User: I have an antibody Fv, heavy chain (HC) plus light chain (LC), and a target, a Dabb family protein from Actinomycetota.
Target sequence: MIRHTVIFTCKPGTPQQSISEAIENAKHLLPGIPGVRSFTIGRDLGLQPGKSGEMAVVADFDSVDDLKTYLDDKVHQDYIKDNLASIVDTRISVQFEI
Starting binder, HC and LC: VH: QVQLVQSGAEVKKPGASVKVSCKASGYIFTAHFLSWVRQAPGQGLEWMGVIILEDFADYAQKLQGRVTMTTDTSTSTAYMELRSLRSDDTAVYYCARSTNGGFAVWGQGTTVTVSS VL: DIQMTQSPSSLSASVGDRVTITCRASEDVGNMLSWYQQKPGKAPKLLIYAASKLQTGVPSRFSGSGSGTDFTLTISSLQPEDFATYYCQQDKKTTTFGQGTKLEIK
Where on the target does the binder sit?

Reply: On a patch built from three parts: a helical stretch with L71, H76, Q77, I80, K81 and L84; a strand with D89, T90, R91 and I92; and loops holding K11 to P15 and A85 to V88. It mixes greasy spots with positive charge from K11, K81 and R91. HC covers the helix and strand, while LC reaches the K11 loop. Numbers run sequentially along each chain, not by an antibody scheme. No measured affinities support anything said here: the structures and the binding outcomes are all computed.

User: Trial 1 takes the starting design as the template. The swap is LC K92N, in CDR-L3, where K92 lies loosely near the target's S86. Explain what it does to predicted binding.

Reply: It enhances predicted binding by a large margin, so N92 joins the template. Yet N92 has no steady contact of its own. Elsewhere, HC I28 gains packing on the target's I92, while LC D91 loses a backbone H-bond to the target's K11. One possible reason is charge: the lysine added a positive group near a target loop that already carries K11, and asparagine is neutral.

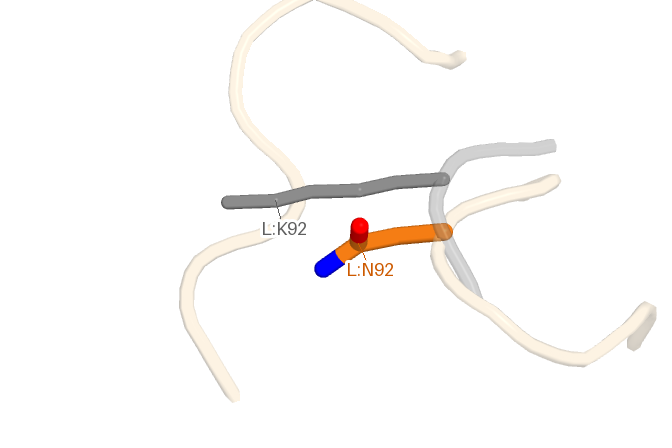
LC K92N in close-up, with the old side chain gray and the new one orange; target residues would be blue, but none is close enough to be drawn. Here and below, any dashes link polar atoms that lie close in one sampled model; the description keeps to bonds found in a majority of the models.

User: Trial 2 is HC F56W, in CDR-H2. F56 packs on the target's Q77 and K81. Does the swap leave the predicted affinity intact?

Reply: No, predicted affinity drops sharply, and F56 stays. W56 still packs on Q77 and K81 and even adds an H-bond to Q77. HC H32 also gains packing on the target's T90, and the LC D91 backbone bond to K11 returns. Against that, HC I28 loses I92, and HC T30 loses its backbone H-bond to the target's R91. The larger ring may fit poorly here, though the contacts alone don't settle it.

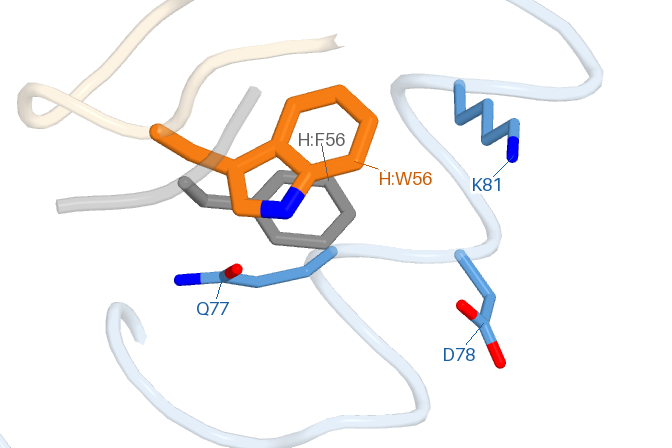
HC F56W beside the target's Q77, D78 and K81.

User: Trial 3 is LC D91L, in CDR-L3. D91 forms a salt bridge with the target's K11. How does the variant bind compared with the template?

Reply: It is predicted to bind far more weakly than the template, so D91 stays. The model finds no reliable placement for L91, so there are no new contacts to read. The likely reason is charge: leucine cannot pair with a lysine as aspartate does.

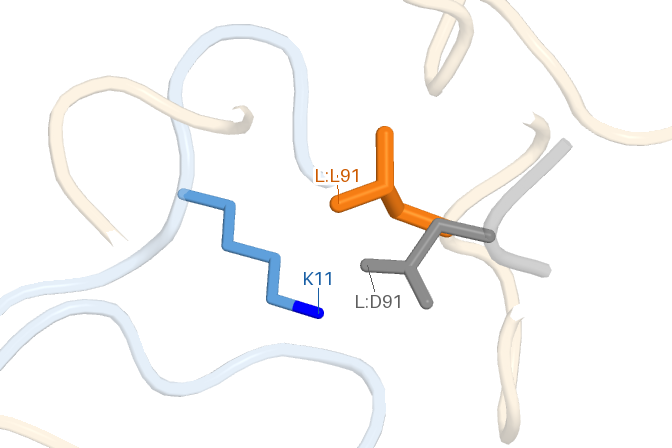
LC D91L beside the target's K11.

User: Trial 4 is HC I52L, in CDR-H2. I52 packs on the target's I80, and its backbone H-bonds to R91. What's the predicted binding outcome?

Reply: An improvement, and L52 enters the template alongside LC N92. L52 keeps I80 and the backbone bond to R91, and its side chain now also packs on the target's K81 and A85. The LC D91 backbone bond to K11 comes back too. Leucine is the same size as isoleucine but branches differently, which may let it spread over more of this greasy patch.

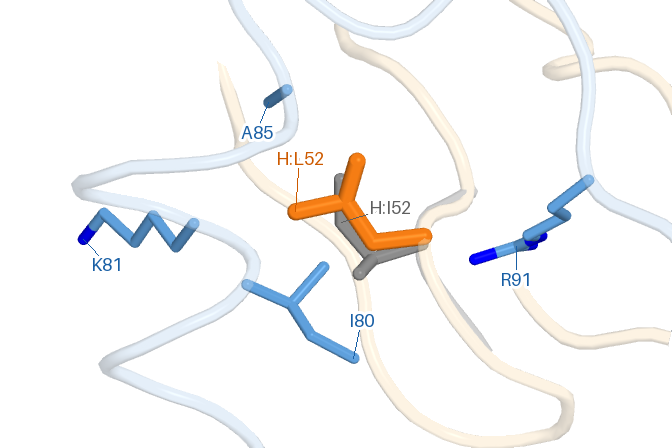
HC I52L beside the target's I80, K81, A85 and R91.

User: Trial 5 returns to that position with HC L52R. Is the binder predicted to be worse than the template after it?

Reply: Yes, it is predicted to bind much worse, and L52 stays. The model cannot place R52 with confidence, so the contacts of L52 have no dependable replacement. Arginine puts a positive charge where a greasy side chain sat, close to the target's own K81 and R91, and that is a plausible cause.

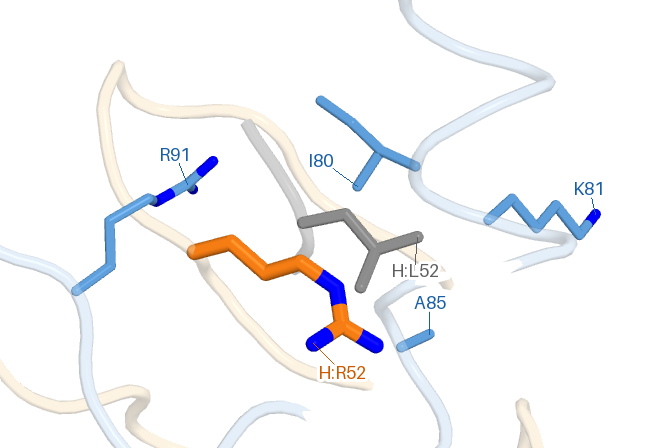
HC L52R beside the target's I80, K81, A85 and R91.

User: Trial 6 is LC N92T, at the CDR-L3 position changed in trial 1. Does the variant outperform the template in predicted binding?

Reply: No, the two are predicted to perform alike, and the template keeps N92. T92 only grazes the target's K11 and S86, much as N92 grazes S86. The LC D91 backbone bond to K11 is lost without a visible penalty. Both side chains are small, polar and uncharged, which may be all this spot asks for.

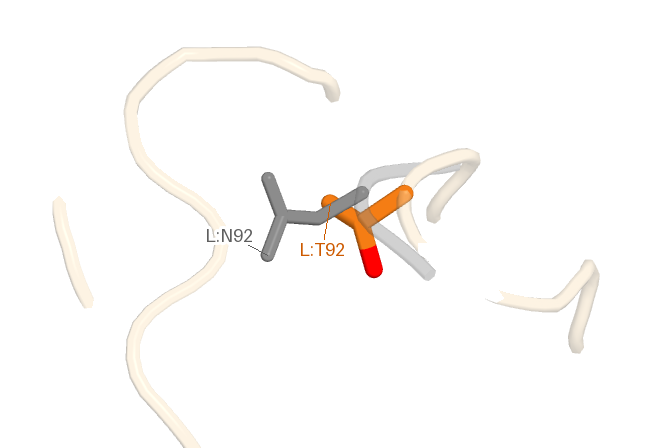
LC N92T, with no target residue close enough to be drawn.

User: Trial 7 is HC T99V, in CDR-H3, where T99 sits at the edge of the target's D89. Explain what it does to predicted binding.

Reply: It leaves predicted binding about unchanged, so T99 stays. V99 has the same marginal contact with D89. Valine and threonine are close in size, and the hydroxyl group given up made no listed bond to the target, so little seems to be at stake.

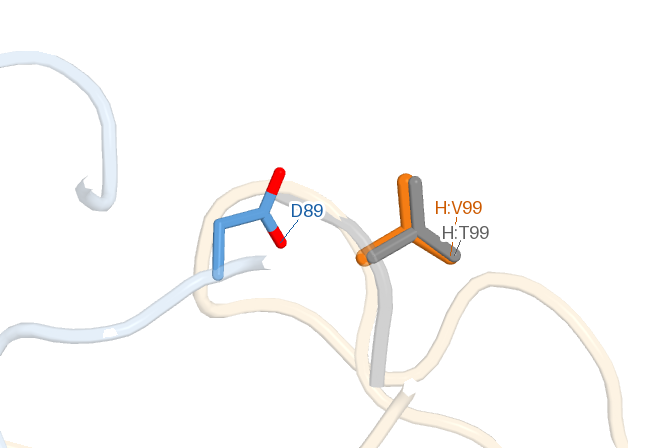
HC T99V beside the target's D89.

User: Trial 8 is HC F56K, back in CDR-H2, with F56 still on Q77 and K81. Does it leave the predicted affinity intact?

Reply: No, predicted affinity falls steeply, and F56 stays. K56 still packs on Q77 but loses K81. A lysine facing a lysine sets like charges against each other, and the aromatic surface is gone as well; either could contribute.

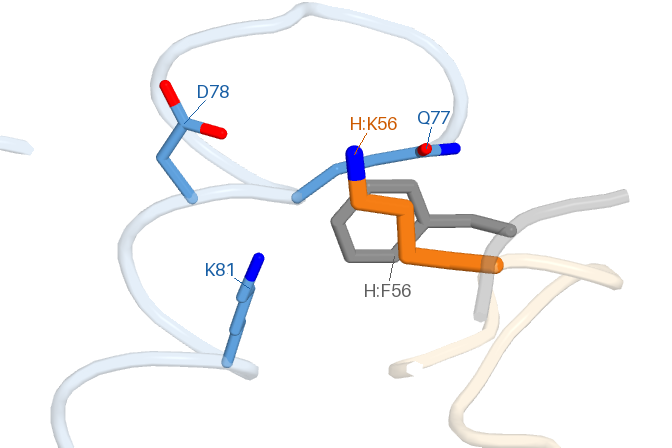
HC F56K beside the target's Q77, D78 and K81.

User: Trial 9 is HC F33I, in CDR-H1. F33 packs on the target's A85, V88 and R91. How does the variant bind compared with the template?

Reply: Far more weakly than the template, by prediction, so F33 stays. The model gives I33 no trustworthy position, and the contacts of F33 are left without a clear successor. Isoleucine is greasy too, but smaller and without a ring, so it probably cannot fill the same space between A85, V88 and R91.

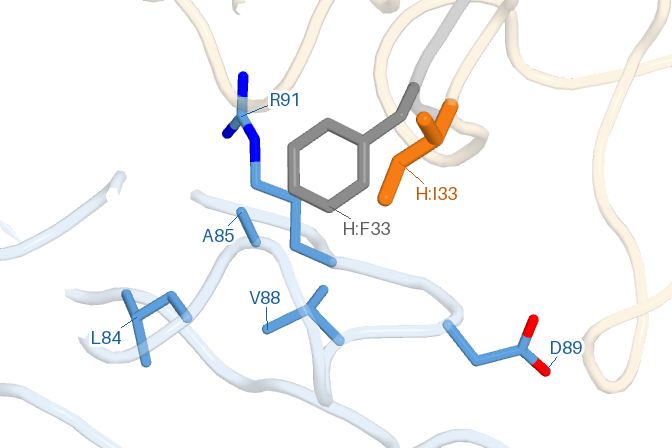
HC F33I beside the target's L84, A85, V88, D89 and R91.

User: Trial 10 is HC F56N, a further swap at that CDR-H2 phenylalanine. What's the predicted binding outcome?

Reply: A large reduction, and F56 stays. N56 keeps Q77 but loses the target's K81. Next door, HC A57 gains a backbone H-bond to K81, while HC D58 stops packing on it. Asparagine is small and polar, so it likely covers too little of the surface that phenylalanine does.

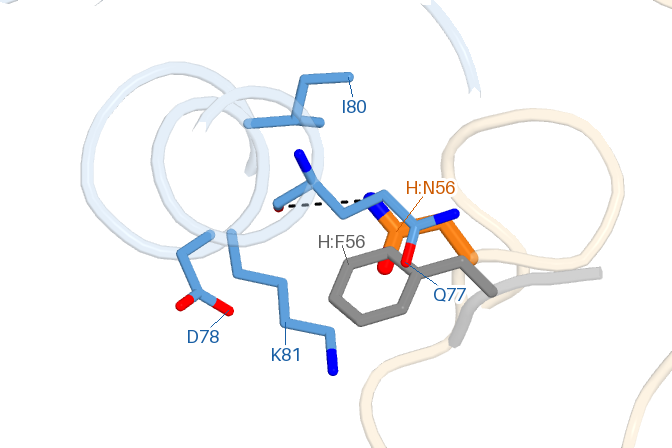
HC F56N beside the target's Q77, D78, I80 and K81.

User: Trial 11 is HC D58F, also in CDR-H2. D58 packs on the target's K81. Is the binder predicted to be worse than the template after it?

Reply: Yes, it is predicted to bind worse, and D58 stays. F58 still packs on K81, so lost contact isn't the explanation. What disappears is a negative charge beside a positive one, and that may be the cost.

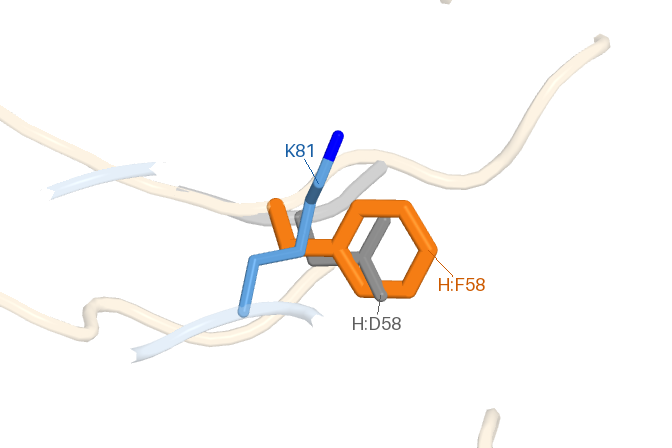
HC D58F beside the target's K81.

User: Trial 12 is LC M32F, in CDR-L1. M32 packs on the target's K11 and T14. Does the variant outperform the template in predicted binding?

Reply: Yes, it is predicted to outperform, and F32 joins LC N92 and HC L52 in the template. F32 touches the same two residues, K11 and T14, so the contact list doesn't explain the gain. An aromatic ring is stiffer than methionine's flexible chain and can sit well against a lysine, which may help.

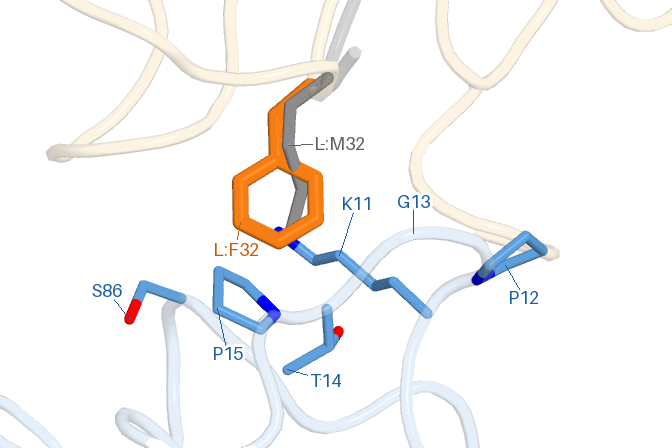
LC M32F beside the target's K11, P12, G13, T14, P15 and S86.

User: Trial 13 is LC G30N, nearby in CDR-L1, where G30 has no steady contact with the target. Explain what it does to predicted binding.

Reply: It leaves predicted binding about where it was, so G30 stays. N30 only brushes the target's P15. A polar side chain at the rim of a proline probably has little to gain.

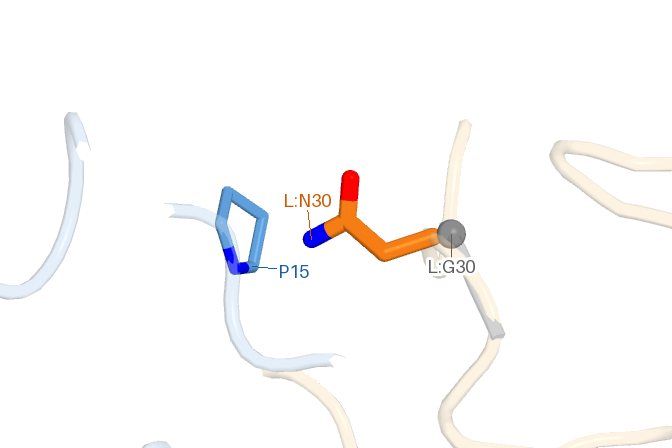
LC G30N beside the target's P15.

User: Trial 14 is LC F32I, at the position changed in trial 12. Does it leave the predicted affinity intact?

Reply: No, predicted affinity drops, and F32 stays. I32 still packs on K11 but loses T14. Two further contacts go: HC L53 on the target's H76, and LC K53 on the target's P12. Isoleucine is smaller than phenylalanine and has no ring, so it may simply reach less of the loop.

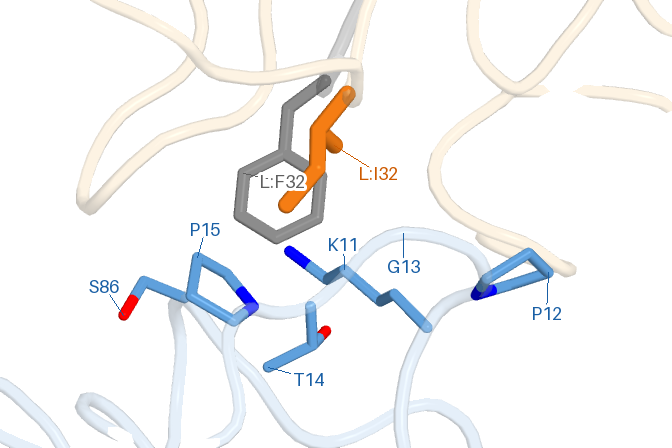
LC F32I beside the target's K11, P12, G13, T14, P15 and S86.

User: Trial 15 is LC N31L, next to F32 in CDR-L1. N31 has no steady contact with the target. How does the variant bind compared with the template?

Reply: Just about as the template does, by prediction, so N31 stays. L31 packs on the target's G13, and so does its neighbor F32, but HC L53 lets go of H76. Glycine offers no side chain to grip, so the added contact may be worth little.

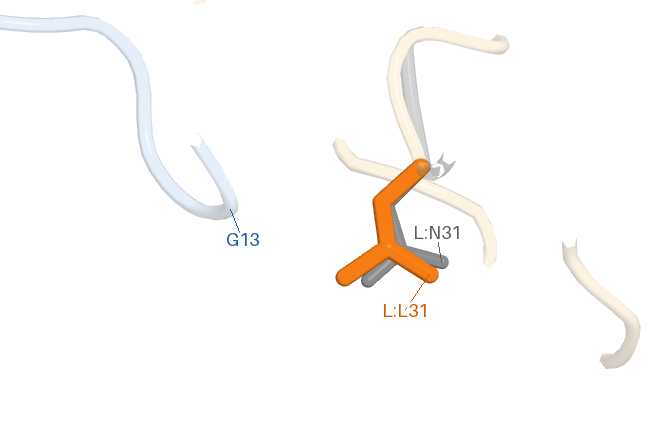
LC N31L beside the target's G13.

User: That was the last trial. Which design is best overall?

Reply: The template after trial 12, which carries LC K92N, HC I52L and LC M32F. It is predicted to bind far better than the starting design.
Final binder, HC and LC: VH: QVQLVQSGAEVKKPGASVKVSCKASGYIFTAHFLSWVRQAPGQGLEWMGVILLEDFADYAQKLQGRVTMTTDTSTSTAYMELRSLRSDDTAVYYCARSTNGGFAVWGQGTTVTVSS VL: DIQMTQSPSSLSASVGDRVTITCRASEDVGNFLSWYQQKPGKAPKLLIYAASKLQTGVPSRFSGSGSGTDFTLTISSLQPEDFATYYCQQDNKTTTFGQGTKLEIK

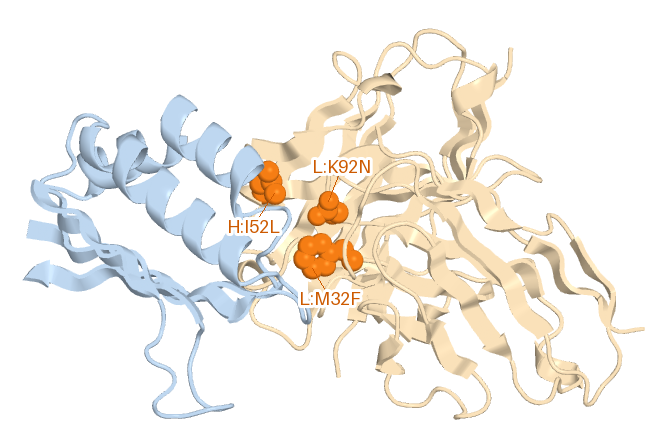
The whole final complex, with the target pale blue, the binder pale orange, and the side chains that differ from the start as orange spheres.

User: So what does this target want from a binder?

Reply: The predictions favor greasy and aromatic side chains over the helix and strand, and negative charge beside the lysines.

In HC, keep phenylalanine at 56, over Q77 and K81: tryptophan, lysine and asparagine are all predicted to be far worse. Keep phenylalanine at 33, against A85, V88 and R91, since isoleucine fails there. Position 52 favors leucine over isoleucine, and arginine is strongly disfavored. At 58, aspartate beside K81 is preferred to phenylalanine.

In LC, keep aspartate at 91 for its salt bridge with K11. Position 32 favors phenylalanine over methionine or isoleucine. At 92, asparagine and threonine look equivalent, and both avoid the lysine that seemed costly.

The edges are tolerant: HC 99 and LC 30 and 31 each took the one swap tried with little predicted change. Avoid adding positive charge near K11, K81 or R91, and don't judge a swap by its contact count: F56W gains an H-bond and is still predicted to bind far worse.